Researcher: The target is a bacterial PaaI family thioesterase, and the binder is an antibody Fv.

Target: MENPSLPDLENWNPGADPLMQTMGFVRLLATDPEEGRACVEFEAKRHQCHSGNVIQGGFVTGWIDNAMATAVLLKTDFERVVMSLEIKVSFYRATNPGRVVAEGWVERIGKRTAFTAGLLRTPEGEILARATSTIMLGSAGK

Starting design: VH: QVQLVQSGAEVKKPGASVKVSCKAFGYTSTKYYIHWVRQAPGQGLEWVGWIKPKNGKTNYAQKFQGRVTMTRDTSISTAYMELSRLRSDDTAVYYCARRNRRSIGLAIWGQGTMVTVSS VL: DIQMTQSPSSVSASVGDRVTIACRASESVGYKLNWYQQRPGKAPQLLIYAADYLHSGVPSRFSGSGSGTDFTLTINSLQPEDFATYYCQQWNSSPRTFGGGTKLEIK

Backbone model:
């Protein structure tokens, strides 16, 4: 049996992570390791609503944050640890229970810092929220 | 825009070895795994293994463990698959393949290399 | 090894027909299932990845569905170029295994 190692493009299994299960992870729809871009599908559930049929903004933020962090992991070939320093989210429309797609991408990356952007959309393409993030990069296995 | 070009057909005797090359052209990157897949005449597809060019890490199907060696030379964007102790049932077309930049699947395939093992 | 069982092994159909091809994994592969098309004498071509995500350039008459162990490829309104062999492949675990193929023939 091979020793478990850092995730990589072909062996990565986010669905086995209890945190991702809690967030409602469905699947990884698309990746672009050259630019650092990810599209991740989640199931927004009714119990995540703060009122009526409107999803609480913290879950929206968490979905986009996951996609932005994933984009950096892809770009760095999973060789760096990512820690968010700042996340800003603008909520354009109410998010309702159902499938949602979080997209994240790297806009700039240096030795110690990455700048990312992201959005949450419906599967049909309606944009629900946009975000930016500043991410600190650490050494894997330190 | 990535193309994979493989070396030409080989005829070998049982017990010999064959080394097939797969050269990448276009947008190349050492992050993408090169997969090897074979297809015996009239049969389905069989995964042999992969190599990650960036670090040389490999993963082989158990069936080939001990007989297959995958290597690469990143300076010429080329991956290699060597299969030793050939038998007649190793006769197949051997493909290299990789994902393209955005899809999570083997979108880019070489043309195939026919390896014939006969006495 | 995860065994991938395709059914049927062959299908005879006419242009315009709807065809459904099944793929069953011997254990769960989650969403990590791809579909490939292979024409005679040619390398395989990616159709669908991650169970139902259509690869760029693939016509919308192709669709995939399923998760876990049971997956389906559907071709709506067959065209002449669709007569080929179709393979599913799991990528959840090593070895990456293919189904035995489904040959789609003109009736």
């Amino acid at each position: 049996m091979e020793n478990p190692s850092l995730p990589d493009l072909e062996n990565w299994n986010p669905g086995a992570d209890p945190l991702m299960q809690t967030m409602g992870f469905v699947r990884l729809l698309a990746t672009d390791p050259e630019e650092g871009r990810a599209c991740v599908e989640f199931e927004a559930k009714r119990h995540q609503c703060h009122s009526g049929n409107v999803i609480q903004g913290g879950f929206v933020t968490g979905w986009i944050d996951n996609a932005m962090a994933t984009a950096v992991l892809l770009k760095t070939d999973f060789e760096r640890v990512v820690m968010s320093l700042e996340i800003k989210v603008s909520f354009y429309r109410a998010t309702n229970p159902g499938r949602v797609v979080a997209e994240g991408w790297v806009e700039r990356i240096g030795k110690r810092t990455a700048f990312t952007a992201g959005l949450l959309r419906t599967p049909e393409g309606e944009i629900l929220a946009r975000a930016t993030s500043t991410i600190m990069l650490g050494s894997a296995g330190k | 825009q990535v193309q994979l070009v493989q070396s030409g057909a080989e005829v070998k005797k049982p017990g010999a070895s064959v080394k097939v090359s797969c050269k990448a052209f276009g947008y190349t990157s050492t992050k993408y795994y090169i997969h090897w897949v074979r297809q015996a005449p009239g049969q389905g597809l069989e995964w042999v293994g992969w190599i990650k060019p960036k670090n040389g890490k490999t993963n082989y199907a158990q069936k080939f463990q001990g007989r297959v060696t995958m290597t690469r030379d990143t300076s010429i964007s080329t991956a290699y698959m060597e299969l030793s102790r050939l038998r007649s049932d190793d006769t197949a077309v051997y493909y290299c393949a990789r994902r393209n930049r955005r899809s999570i699947g083997l979108a880019i395939w070489g043309q195939g290399t026919m390896v014939t093992v006969s006495s | 090894d995860i065994q991938m069982t395709q059914s049927p092994s062959s299908v005879s159909a006419s242009v315009g027909d709807r065809v459904t091809i099944a793929c069953r994994a011997s254990e769960s592969v989650g969403y990590k299932l791809n579909w490939y098309q292979q024409r005679p004498g040619k390398a395989p071509q990616l159709l669908i990845y991650a169970a139902d995500y259509l690869h760029s350039g693939v016509p919308s008459r192709f669709s995939g569905s399923g998760s876990g162990t049971d997956f389906t490829l559907t071709i709506n309104s067959l065209q002449p170029e669709d007569f080929a062999t179709y393979y599913c492949q799991q990528w959840n675990s090593s070895p990456r295994t293919f189904g035995g193929g489904t040959k789609l023939e003109i009736k």

What is the site like?

Modeller: It combines an acidic stretch at Asp8 to Glu10, a strand carrying Arg27, Leu28 and Leu29, and acidic loops around Glu34 and Asp77. All structures and outcomes here are computed, not measured. Numbering is sequential along each chain, and binder residues are marked VH or VL.

Researcher: How does VH Ser29→Asn compare with the start?

Modeller: It is predicted to bind about as well, so the start remains the current lead. Serine hydrogen-bonds to target Glu34, while asparagine rests against it, apparently an even trade.

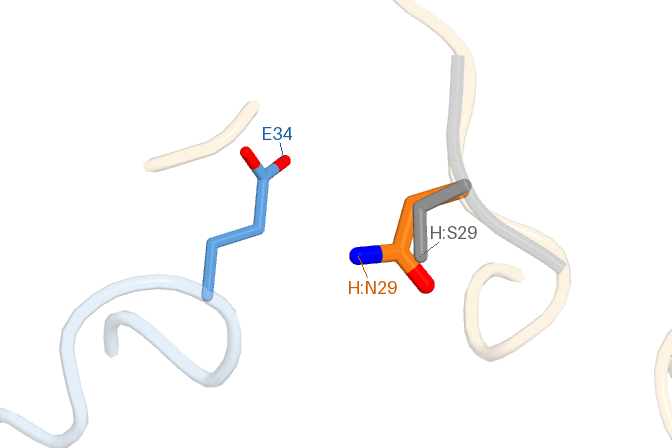
VH Ser29→Asn beside target Glu34, with the old side chain gray, the new one orange and target residues blue. In every panel, a dashed line is a polar contact in that particular model; the description keeps to bonds found in a majority of the models.

Researcher: Does VH Arg101→Lys/Ile104→Leu sacrifice binding strength?

Modeller: No, predicted strength improves, and this becomes the current lead. Lysine keeps arginine's salt bridges to target Asp32 and Glu35 but leaves Glu34. Leucine lies against target Leu28 and Leu29, where isoleucine meets Leu28 and Ala30. Neither substitution can be credited alone.

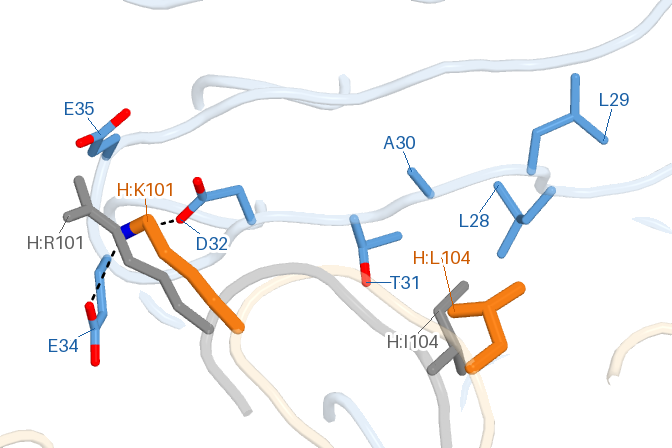
VH Arg101→Lys/Ile104→Leu with target Leu28 to Asp32, Glu34 and Glu35.

Researcher: Does VH Lys101→Gly bind more tightly or more loosely?

Modeller: More tightly, by prediction, so glycine is carried forward. The salt bridges to target Asp32 and Glu35 go, as does VH Arg99's bond to the target Thr31 backbone. However, VH Tyr32 gains a hydrogen bond to Asp32, VH Trp50 meets target Asp8, and VH Arg99 pairs with target Glu10. Removing the side chain may let its neighbours settle better.

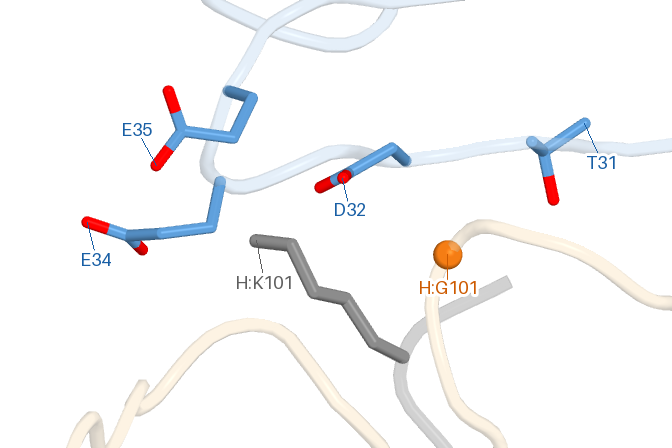
VH Lys101→Gly with target Thr31, Asp32, Glu34 and Glu35.

Researcher: Would I regret ordering VH Lys31→Leu/VL Trp91→Tyr?

Modeller: Not really; predicted binding is about the same, and the current lead stays. Leucine touches target Pro33 and Asp77 but lacks lysine's hydrogen bonds to the Pro33 and Lys75 backbone. Tryptophan grazes target Glu10, while tyrosine finds no lasting contact. New contacts from VL Tyr31 to target Val26 and Arg99 may offset the losses.

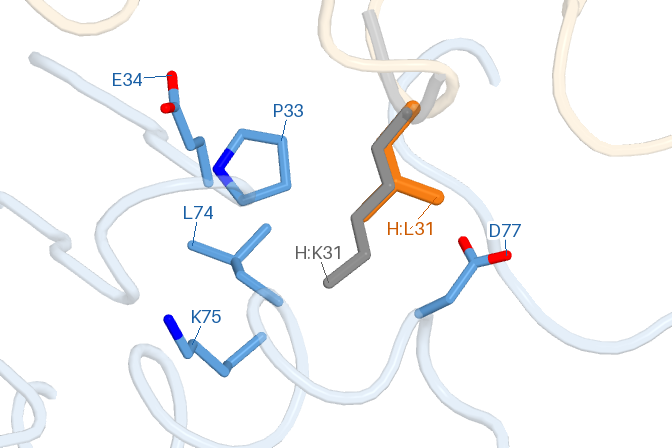
VH Lys31→Leu with target Pro33, Lys75 and Asp77.

Researcher: How does VH Tyr33→Arg compare with the current lead?

Modeller: It is predicted to bind far more weakly. Tyrosine lies across target Asp8, Leu9 and Glu10. Arginine forms salt bridges with both acids, but VH Trp50 loses its packing against them. The added charge pairs seem not to repay that disruption.

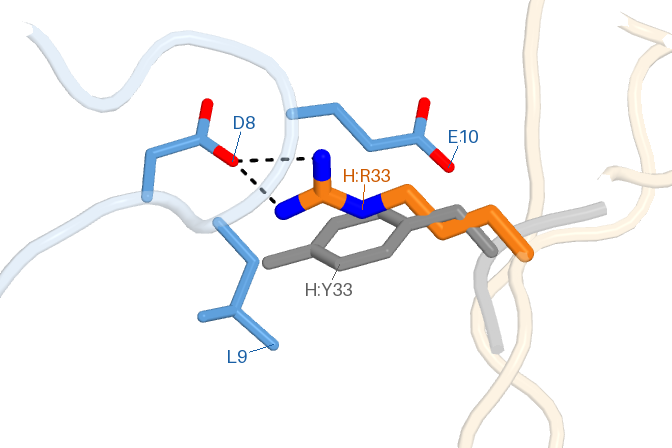
VH Tyr33→Arg with target Asp8, Leu9 and Glu10.

Researcher: Does VH Gly101→Asn/VL Asp52→Trp cost binding strength?

Modeller: Yes, the predicted loss is large. The variant cannot be placed reliably, so its contacts are unknown. Tryptophan cannot keep aspartate's salt bridge to target Arg27, and asparagine might crowd target Thr31 and Asp32, which glycine only skims.

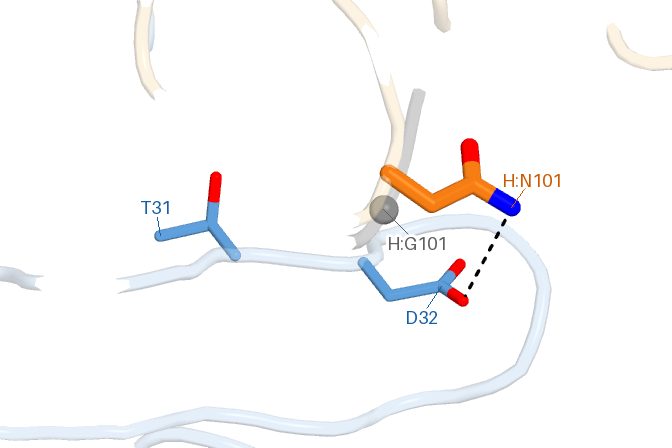
VH Gly101→Asn with target Thr31 and Asp32.

Researcher: Is binding tighter or looser with VH Lys54→Val?

Modeller: Looser, in the prediction. This CDR-H2 lysine forms salt bridges with target Asp77 and Glu79, whereas the short, neutral valine hardly reaches Asp77. Losing that charge pairing is the likely cause.

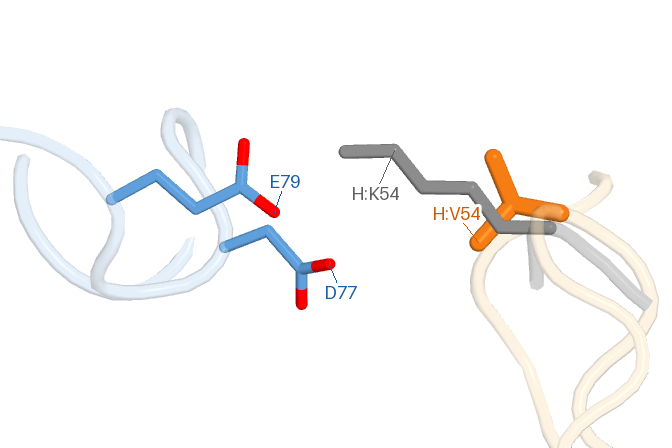
VH Lys54→Val with target Asp77 and Glu79.

Researcher: Is VL Tyr53→Phe/Arg96→Tyr an order I'd regret?

Modeller: Probably; computed binding gets much worse. Phenylalanine still covers target Arg27 and Leu29 but has no hydroxyl to bond with Glu41. The new tyrosine keeps arginine's hydrogen bond to the target Glu10 backbone without the salt bridge, and VH His35 also loses its bond to Glu10. Either substitution could be responsible.

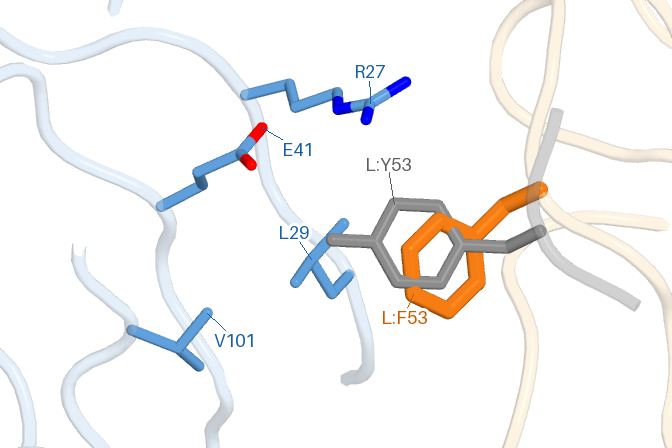
VL Tyr53→Phe with target Arg27, Leu29, Glu41 and Val101.

Researcher: Describe how VH Tyr33→Phe/Leu104→Arg binds.

Modeller: Far more weakly than the current lead, as modelled. Phenylalanine retains contact with target Asp8 and Glu10 but loses Leu9. Leucine sits against target Leu28, Leu29 and Ala30, whereas arginine makes only glancing contacts. A charge probably suits that nonpolar patch poorly, though this round does not isolate it.

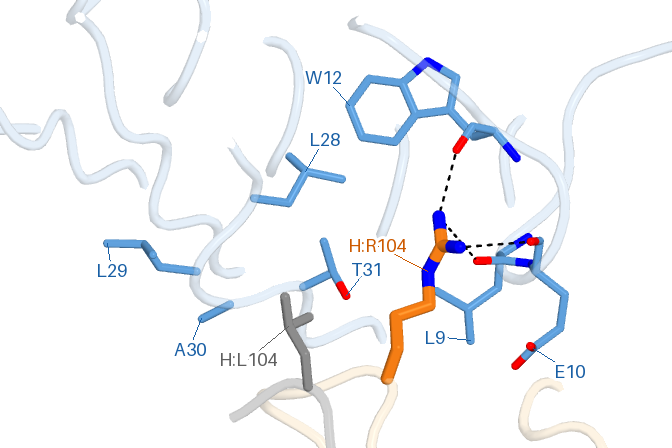
VH Leu104→Arg with target Leu9, Glu10, Trp12 and Leu28 to Thr31.

Researcher: Does VL Tyr31→Met sacrifice strength?

Modeller: Yes, predicted strength falls. Methionine still lies against target Arg27 but cannot reproduce tyrosine's hydrogen bond to the Leu28 backbone, which may explain the drop. VH Arg99 also loses its salt bridge to target Glu10.

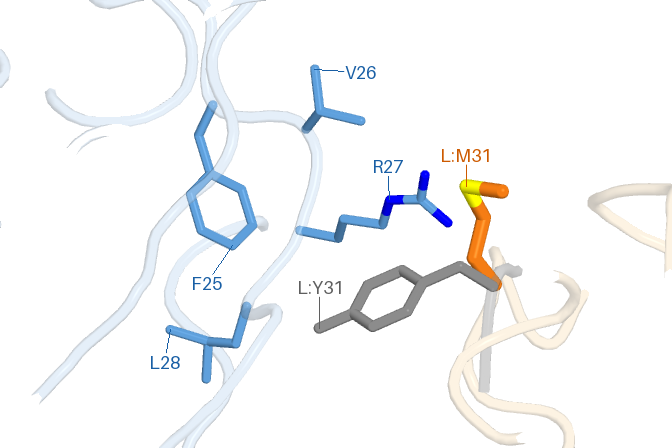
VL Tyr31→Met with target Phe25 to Leu28.

Researcher: Does VH Tyr33→Glu/VL Lys32→Arg tighten or loosen binding?

Modeller: It tightens predicted binding and becomes the current lead. Lysine only brushes target Trp12, while arginine hydrogen-bonds to the backbone of Leu9 and Trp12. Glutamate gives up tyrosine's packing and scarcely meets target Asp8. Meanwhile, VH Lys31 gains a salt bridge to target Asp77 as VH Lys52 loses its own. The new backbone bonds plausibly help, but the gain belongs to the pair.

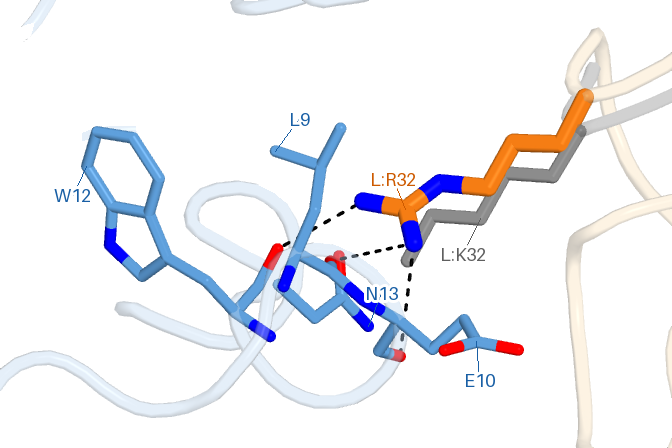
VL Lys32→Arg with target Leu9, Glu10, Trp12 and Asn13.

Researcher: Would I regret ordering VH Lys31→Tyr?

Modeller: Probably; binding is expected to weaken. Tyrosine rests on target Pro33 and Glu34 but forfeits lysine's backbone hydrogen bonds and its salt bridge to target Asp77. That bridge is absent from the earlier lead, which may be why the leucine variant is tolerated there.

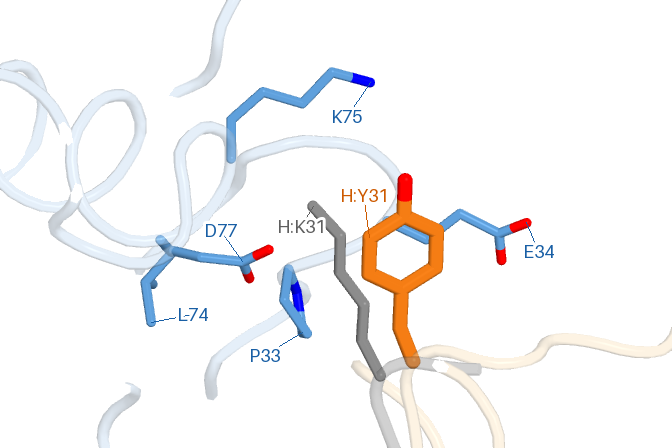
VH Lys31→Tyr with target Pro33, Glu34, Lys75 and Asp77.

Researcher: How does VH Ser29→His/VL Ser93→Asn compare?

Modeller: It is predicted to bind far more weakly. In the current lead, VH Ser29 hydrogen-bonds to target Glu34 and VL Ser93 grazes target Glu10. The variant has no dependable modelled arrangement, so contacts cannot explain the result.

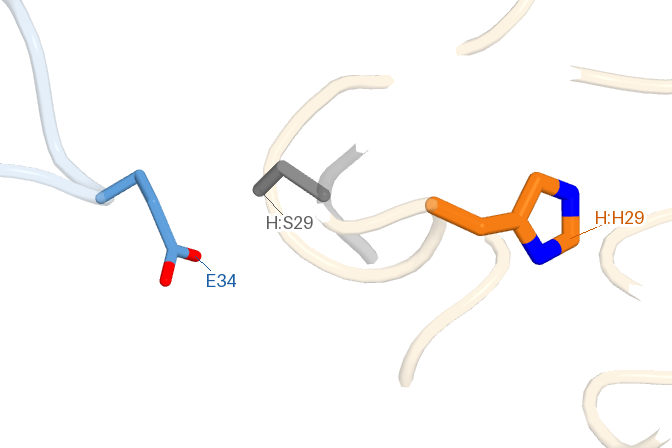
VH Ser29→His, laid onto the earlier design's pose, with target Glu34.

Researcher: Does VH Gly101→Arg/Ser103→Ile give up binding strength?

Modeller: Yes, a great deal, by prediction. Glycine and serine touch the target only lightly. Arginine restores salt bridges to target Asp32 and Glu35, while isoleucine has no stable partner. Hydrogen bonds disappear from VH Tyr32, VL Arg32 and VL Tyr53 to target Asp32, Leu9 and Glu41, respectively. Added bulk in CDR-H3 may unsettle the wider interface.

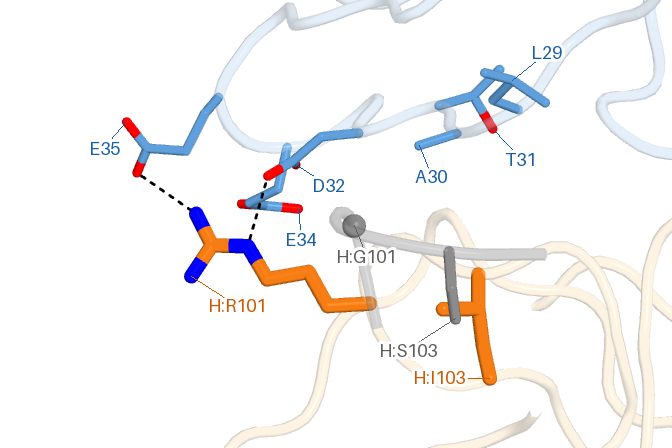
VH Gly101→Arg/Ser103→Ile with target Leu29 to Asp32, Glu34 and Glu35.

Researcher: Which design ranks best overall?

Modeller: The one carrying VH Tyr33→Glu/Arg101→Gly/Ile104→Leu and VL Lys32→Arg. Its predicted binding is far better than the start's, and its interface is modelled with confidence.

Final design: VH: QVQLVQSGAEVKKPGASVKVSCKAFGYTSTKYEIHWVRQAPGQGLEWVGWIKPKNGKTNYAQKFQGRVTMTRDTSISTAYMELSRLRSDDTAVYYCARRNGRSLGLAIWGQGTMVTVSS VL: DIQMTQSPSSVSASVGDRVTIACRASESVGYRLNWYQQRPGKAPQLLIYAADYLHSGVPSRFSGSGSGTDFTLTINSLQPEDFATYYCQQWNSSPRTFGGGTKLEIK

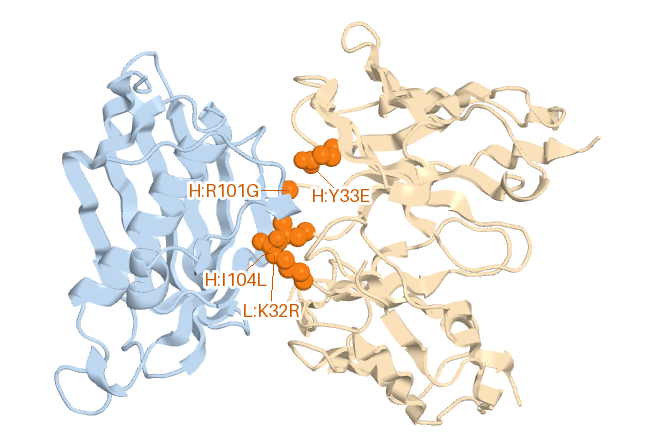
The whole final complex, target pale blue and binder pale orange, with side chains that differ from the start as orange spheres.

Researcher: What does this target want from a binder?

Modeller: The predictions favor basic side chains facing particular acids: VH Lys31 and Lys54 at target Asp77, VH Lys57 at target Asp8, and VL Arg96 at target Glu10. Along the strand, they favor nonpolar VH Leu104, with acidic VL Asp52 opposite target Arg27. Tyrosines at VH 32, VL 31 and VL 53 combine packing with hydrogen bonds, VH Ser29 bonds to target Glu34, and VH Arg99 and VL Arg32 reach the target's backbone.

They also favor glycine at VH 101 and avoiding arginine at VH 33. At both positions, variants with extra salt bridges rank lower, apparently because neighbouring contacts suffer.